The target is succinate dehydrogenase assembly factor 2 from Thermomonas sp.

Target sequence: MNEEQIELNKLRWRCRRGMLELDVLLARWLERRWRQSPMPQRAVFLRLLDCEDDRLWRWLSGLDRPDDPEFVALVDEIRNLPVRA

Starting antibody Fv, numbered sequentially along each chain: VH: DVQLQESGPSLVKPSQTLSLTCSVTGDEISSQDWSWIRKFPGNRLEYMGYVSIIGNTNYNPSLKSRISITRDTSKNQYYLDLNSVTTEDTATYYCANDMGDYWGQGTLVTVSA VL: DIVLTQSPATLSVTPGNSVSLSCRASQSIENLLHWYQQKSHESPRLLIKYASTLVSGIPSRFSGSGSGTDFTLSINSVETEDFGMYFCQQVKTLHKTFGGGTKLEIK

All structures and outcomes here are computational predictions, and none comes from an assay.

## Step 1: heavy Asp33Asn and light Lys92Glu

Heavy Asp33, in CDR-H1, forms a salt bridge with the target's Arg79 and hydrogen bonds to Asn80. Light Lys92, in CDR-L3, grazes the target's Arg65 and Asp67. How do Asp33Asn and Lys92Glu together affect predicted binding strength?

Result: It drops sharply, and the antibody cannot be placed reliably on the target. Losing the charge that pairs with Arg79 is a plausible cause, though either swap could be responsible.

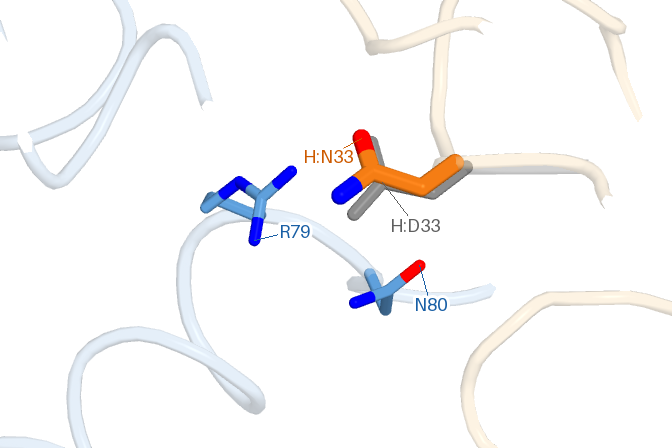
Heavy Asp33Asn, overlaid on the earlier pose near Arg79 and Asn80, with the old side chain gray, the new one orange and target residues blue. Each close-up shows one of several predicted models, with close polar atoms joined by dashes; the text follows the consensus of the predictions, so the two can differ.

## Step 2: light Leu32Met

Light Leu32, in CDR-L1, rests against Pro69 and Val72 on a target helix. Is Leu32Met predicted to gain affinity?

Result: No, predicted affinity falls steeply, and no trustworthy pose emerges. Both residues are hydrophobic, so the patch may prefer branched leucine to longer, floppier methionine.

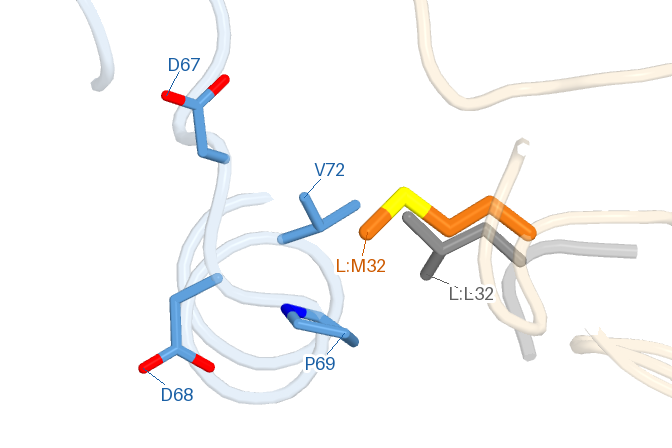
Light Leu32Met beside the target's Asp67, Asp68, Pro69 and Val72.

## Step 3: heavy Ile54Leu

Heavy Ile54, in CDR-H2, packs against the target's Glu21, Trp57 and Ser61. Is Ile54Leu expected to increase affinity?

Result: Yes, a large increase is expected, making this the best design so far. Leucine touches the same residues, so the contacts don't explain the gain. Moving the branch point away from the backbone may ease the fit.

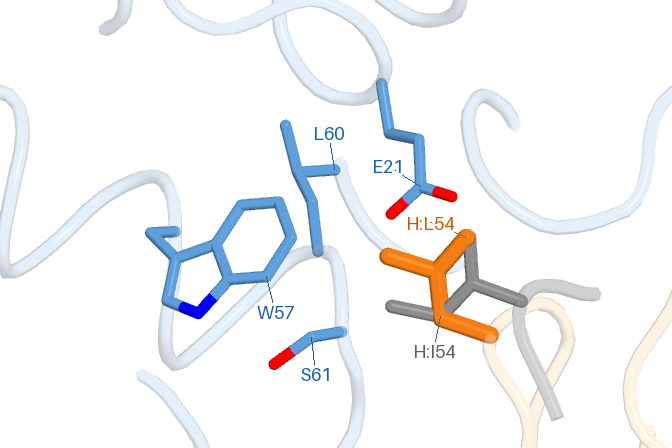
Heavy Ile54Leu with the target's Glu21, Trp57, Leu60 and Ser61.

## Step 4: heavy Gln32Met and heavy Tyr50Phe

Heavy Gln32, in CDR-H1, lies against the target's Asn80. Heavy Tyr50, in CDR-H2, hydrogen bonds to the backbone of the target's Gly62. With Gln32Met and Tyr50Phe, is the predicted binding stronger or weaker than in the best design so far?

Result: Much stronger in the prediction, and both swaps carry forward. Methionine keeps Asn80 and reaches the target's Pro82, while phenylalanine leans on Gly62 without the hydrogen bond. Added nonpolar contact may be the reason, but neither swap can take the credit alone.

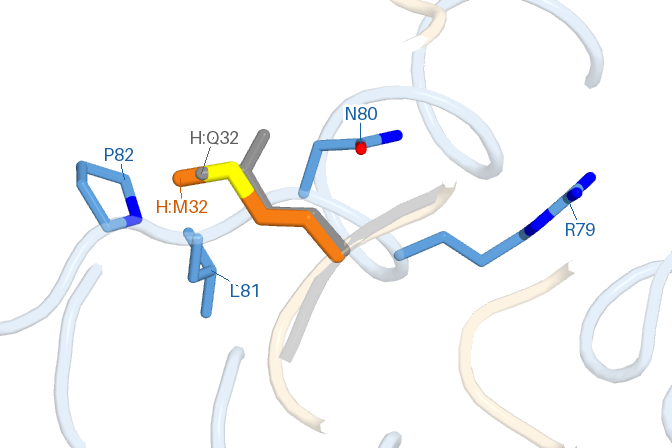
Heavy Gln32Met beside the target's Arg79, Asn80, Leu81 and Pro82.

## Step 5: heavy Leu54Lys

Heavy Leu54 now sits against the target's Glu21 and Ser61. Should we expect Leu54Lys to boost binding?

Result: No, expect a steep decline. Lysine touches both residues and Trp57, but forms no salt bridge with Glu21. Its charge probably ends up partly shielded from water without a partner to compensate.

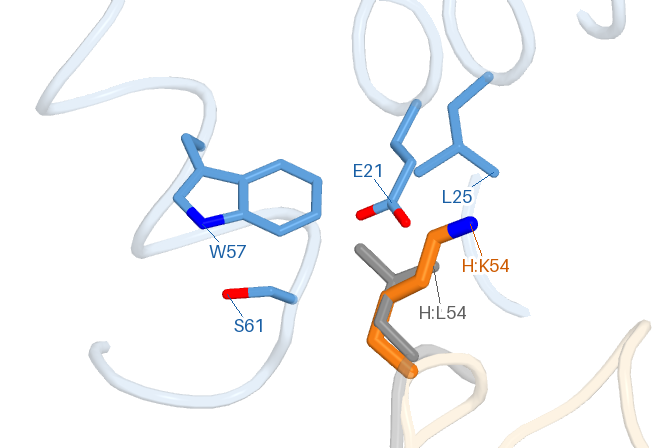
Heavy Leu54Lys among the target's Glu21, Leu25, Trp57 and Ser61.

## Step 6: heavy Asp27Glu

Heavy Asp27, in CDR-H1, touches Val83 in the target's C-terminal tail and hydrogen bonds to its backbone. What does Asp27Glu do to predicted binding strength?

Result: It stays about the same, so Asp27 remains. Glutamate keeps those interactions and reaches Pro82, while heavy Glu28 picks up contact with Val83. A longer acid seems to offer little advantage beside these nonpolar residues.

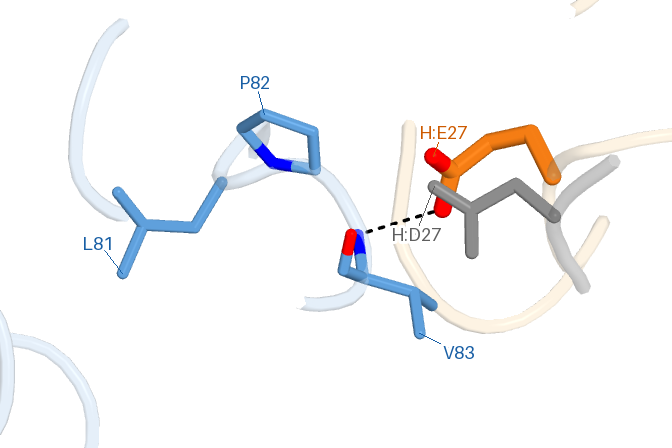
Heavy Asp27Glu along the target's Leu81, Pro82 and Val83.

## Step 7: heavy Ser31Arg and heavy Ser52Asn

Heavy Ser31, in CDR-H1, only brushes the target's Arg28, Arg79, Asn80 and Leu81. Heavy Ser52, in CDR-H2, hydrogen bonds to the backbone of the target's Ser61. Do Ser31Arg and Ser52Asn bring a predicted gain in affinity?

Result: No, they bring a large predicted loss. Asparagine keeps the hydrogen bond, and the new arginine meets the target's Val83 but sits close to Arg28. Heavy Asp33 and Ile53 stop packing against Arg79, and heavy Phe50 leaves Gly62. Charge repulsion, extra bulk at position 52, or both may disturb the fit.

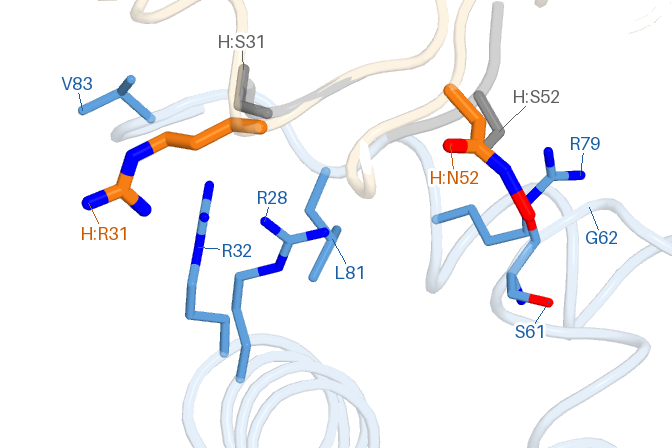
Heavy Ser31Arg and Ser52Asn with the target's Arg28, Arg32, Ser61, Gly62, Arg79, Leu81 and Val83.

## Step 8: heavy Asp33Glu

Heavy Asp33 packs against the target's Arg79, forms a salt bridge with it, and hydrogen bonds to Asn80 through both backbone and side chain. Is Asp33Glu expected to raise affinity?

Result: No, a decrease is expected. The salt bridge and backbone bond survive, and the backbone of heavy Ser31 gains a hydrogen bond to the target's Arg28, but the side-chain bond to Asn80 disappears. Length appears to matter here as well as charge.

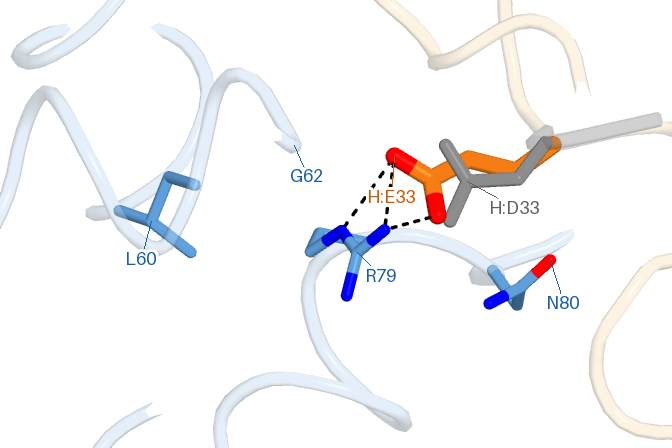
Heavy Asp33Glu near the target's Leu60, Gly62, Arg79 and Asn80.

## Step 9: heavy Ser31Leu and light Lys92Arg

Heavy Ser31 has only glancing contact around the target's Arg28 and Arg79, as does light Lys92 with the target's Arg65. Does the variant with Ser31Leu and Lys92Arg come out stronger or weaker than the best design so far?

Result: Neither, its predicted binding is about on par, and the swaps are dropped. Leucine still only skims the surface. Arginine hydrogen bonds to the backbone of the target's Pro66 and touches Asp67. These peripheral contacts may be worth little, or the swaps may offset each other.

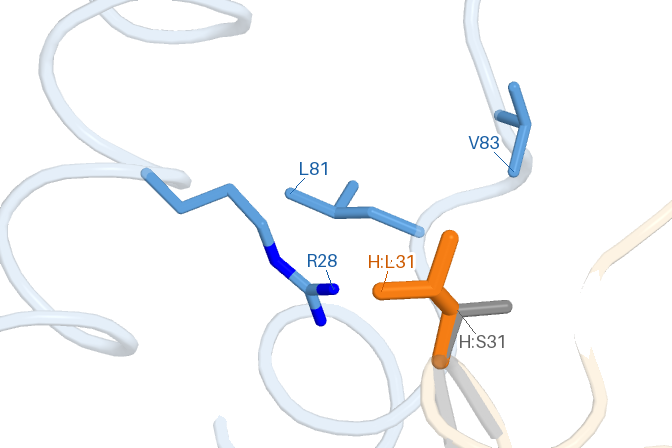
Heavy Ser31Leu near the target's Arg28, Leu81 and Val83.

## Step 10: light Lys96Tyr

Light Lys96, in CDR-L3, sits close to the target's Arg65, which is also positively charged. Should we expect a boost from Lys96Tyr?

Result: No, predicted binding is far weaker. Tyrosine removes the like-charge pairing, packs against Arg65 and hydrogen bonds to it, so the contacts leave the loss unexplained. The ring might crowd the nearby junction of the heavy and light chains.

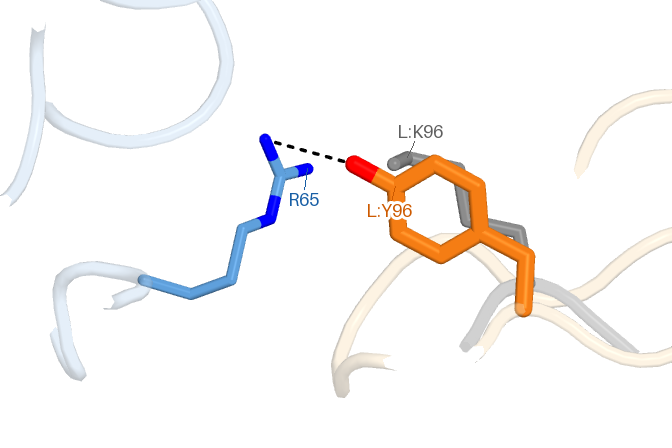
Light Lys96Tyr next to the target's Arg65.

## Step 11: heavy Ile53Tyr and light Tyr50Phe

Heavy Ile53, in CDR-H2, nestles against the target's Leu25 and Arg79. Light Tyr50, in CDR-L2, rests on the target's Ala73 and hydrogen bonds to Asp76. How does predicted binding strength respond to heavy Ile53Tyr with light Tyr50Phe?

Result: It decreases greatly, leaving no dependable pose. Tyrosine may be too large for the space at heavy position 53, and phenylalanine lacks the hydroxyl that bonds to Asp76. This step cannot separate the two effects.

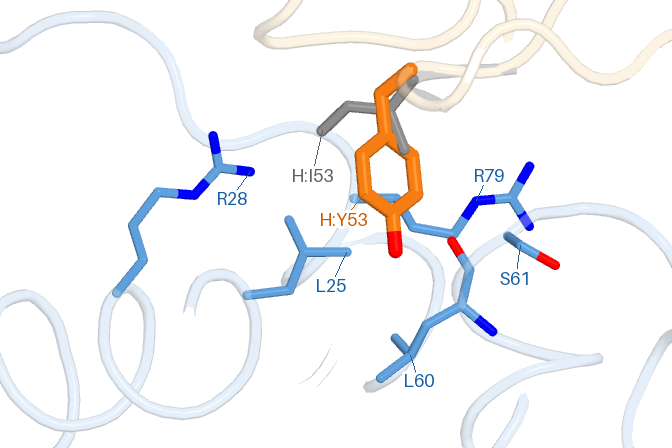
Heavy Ile53Tyr, overlaid on the earlier pose, with the target's Leu25, Arg28, Leu60, Ser61 and Arg79.

## Step 12: heavy Asp27Val

Heavy Asp27 still touches the target's Val83 and hydrogen bonds to its backbone. Is Asp27Val an affinity-gaining swap in the prediction?

Result: Yes, predicted affinity improves, and this becomes the best design so far. Valine gives up the hydrogen bond and packs against Pro82 and Val83. Heavy Gly26 and Glu28 now form backbone-to-backbone hydrogen bonds with the target's Ala85 and Val83 respectively, and Glu28 also packs against Val83.

Glutamate reached Pro82 too without a gain, so that contact alone seems insufficient. More likely, an uncharged, beta-branched residue helps the loop lie along the tail like a neighboring strand.

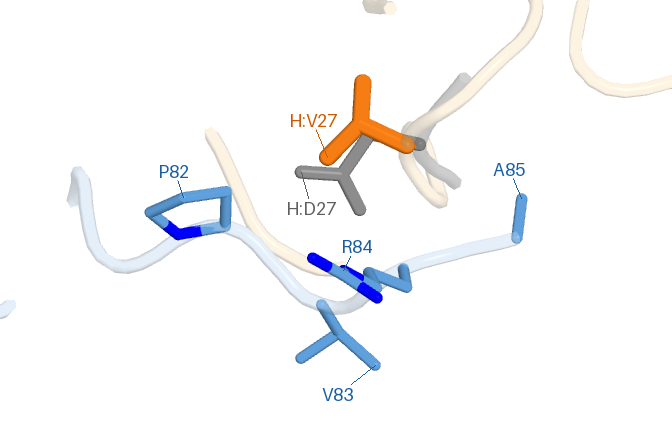
Heavy Asp27Val along the target's Pro82, Val83, Arg84 and Ala85.

## Step 13: light Tyr50Val

Light Tyr50 lays its ring against the target's Ala73 and offers its hydroxyl to Asp76. Is Tyr50Val expected to increase affinity?

Result: No, affinity is expected to fall. Valine makes no lasting contact with the target. It is probably too short to reach this helix, and it has no polar group for Asp76.

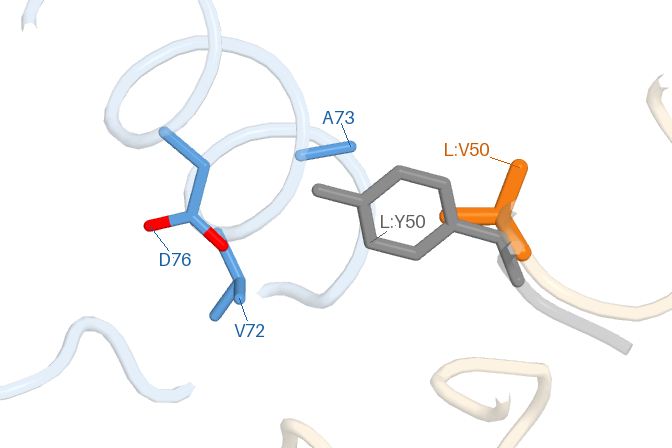
Light Tyr50Val facing the target's Val72, Ala73 and Asp76.

## Step 14: heavy Asp33His and light Thr93Trp

In the best design so far, heavy Asp33 keeps its packing and salt bridge with the target's Arg79 but no longer bonds to Asn80. Light Thr93, in CDR-L3, just grazes the target's Arg65. Do Asp33His and Thr93Trp make a stronger or weaker predicted binder?

Result: A much weaker one, with no convincing predicted pose. Histidine cannot supply the negative charge that Arg79 seems to favor, though tryptophan's bulk could also contribute.

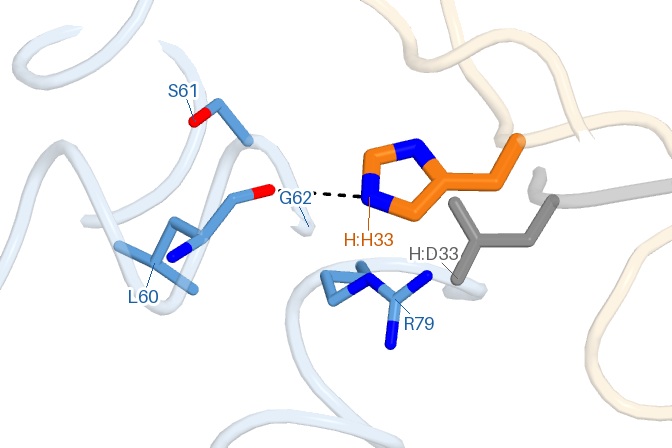
Heavy Asp33His near the target's Leu60, Ser61, Gly62 and Arg79.

## Step 15: heavy Met32Ser and light Tyr50Lys

Heavy Met32 covers the target's Asn80 and Pro82, while light Tyr50 engages the target's Ala73 and Asp76. Should we expect Met32Ser and Tyr50Lys to boost binding?

Result: No, expect a severe decline, and the pose becomes uncertain. Lysine could in principle pair with Asp76, but it lacks the flat ring, and serine offers far less surface than methionine. Lost packing at either site could account for the drop.

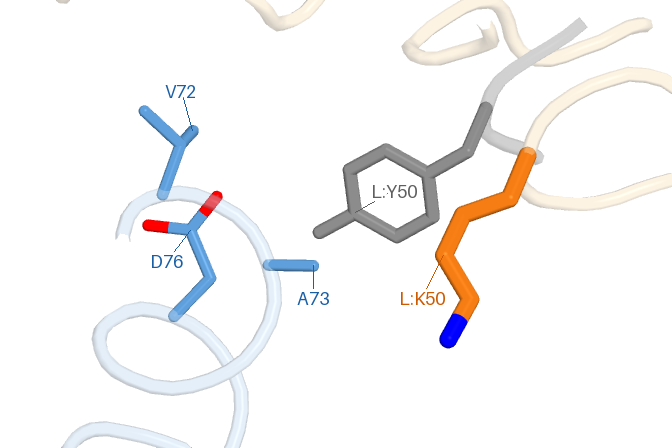
Light Tyr50Lys facing the target's Val72, Ala73 and Asp76.

## Step 16: heavy Asp33Trp

Heavy Asp33 lies against the target's Arg79 and balances its charge. What is the impact of Asp33Trp on predicted binding strength?

Result: It decreases. Tryptophan packs against the target's Leu60, Gly62 and Arg79, and heavy Asp98 takes over the salt bridge. Light Lys96 now sits near Arg79 instead of Arg65, heavy Gly26 loses its bond to Ala85, and heavy Leu54 loses contact with Leu25. The large ring seems to be accommodated at the expense of the surrounding fit.

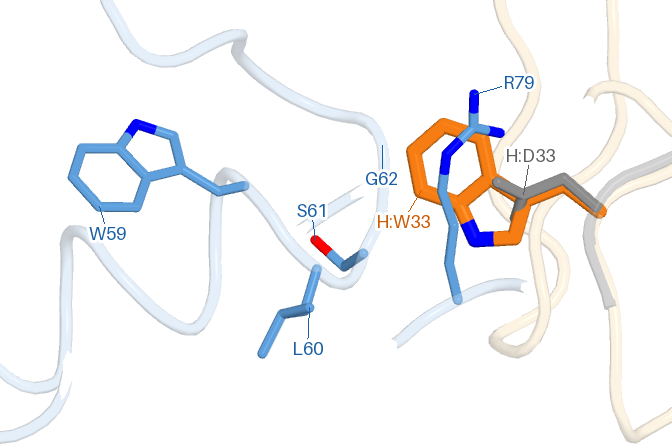
Heavy Asp33Trp among the target's Trp59, Leu60, Ser61, Gly62 and Arg79.

## Step 17: heavy Asn56Lys

Heavy Asn56, in CDR-H2, hydrogen bonds to the backbone of the target's Ser61 and touches Leu63. Does Asn56Lys improve predicted affinity?

Result: No, predicted affinity is essentially unchanged, so Asn56 stays. Lysine loses the hydrogen bond and lies against Ser61 and Leu63, suggesting that packing can stand in for that bond.

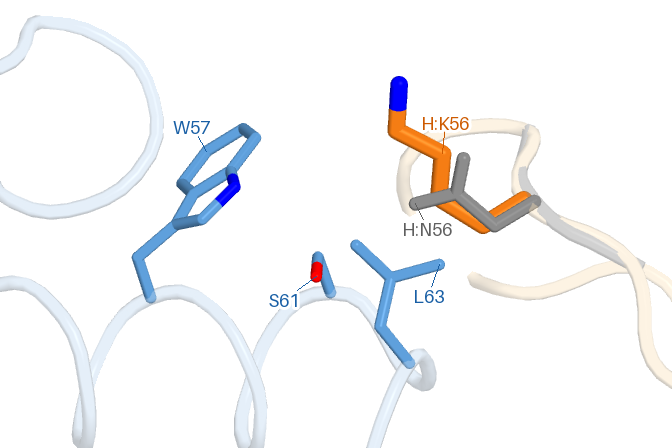
Heavy Asn56Lys beside the target's Trp57, Ser61 and Leu63.

## What this target wants

The best design overall comes from step 12. It carries heavy Asp27Val, Gln32Met, Tyr50Phe and Ile54Leu, with the light chain unchanged. Its modelled interface is confident, and it is predicted to bind far better than the start.

Final sequence: VH: DVQLQESGPSLVKPSQTLSLTCSVTGVEISSMDWSWIRKFPGNRLEYMGFVSILGNTNYNPSLKSRISITRDTSKNQYYLDLNSVTTEDTATYYCANDMGDYWGQGTLVTVSA VL: DIVLTQSPATLSVTPGNSVSLSCRASQSIENLLHWYQQKSHESPRLLIKYASTLVSGIPSRFSGSGSGTDFTLSINSVETEDFGMYFCQQVKTLHKTFGGGTKLEIK

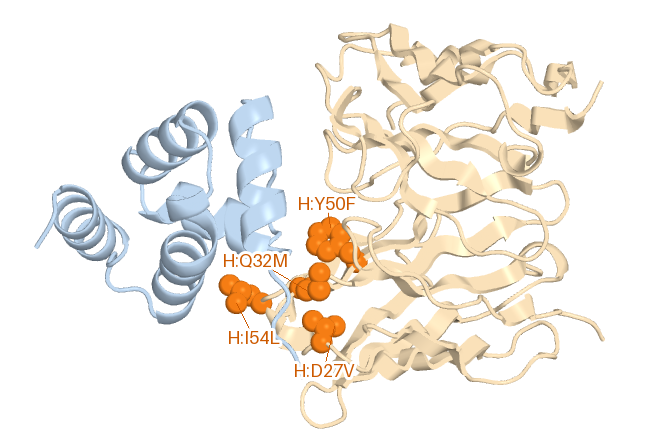
The final complex, with the target pale blue, the binder pale orange and side chains that differ from the start as orange spheres.

The predictions favor nonpolar side chains of the right shape: heavy Val27 along the target's tail, heavy Leu54 by the target's Glu21, Leu25 and Ser61, and light Leu32 on the target's Pro69 and Val72. Heavy Met32 and Phe50 are favored as a pair.

They also favor keeping a short acid at heavy position 33 for the target's Arg79, and tyrosine at light position 50 for the target's Ala73 and Asp76. Every variant that changes either fares worse. Heavy position 56 accepts asparagine or lysine.

The swaps to avoid are lysine at heavy 54, methionine at light 32 and tyrosine at light 96, however attractive its contacts look. Arginine at heavy 31, asparagine at heavy 52 and tyrosine at heavy 53 are also suspect, though each appears only alongside another swap.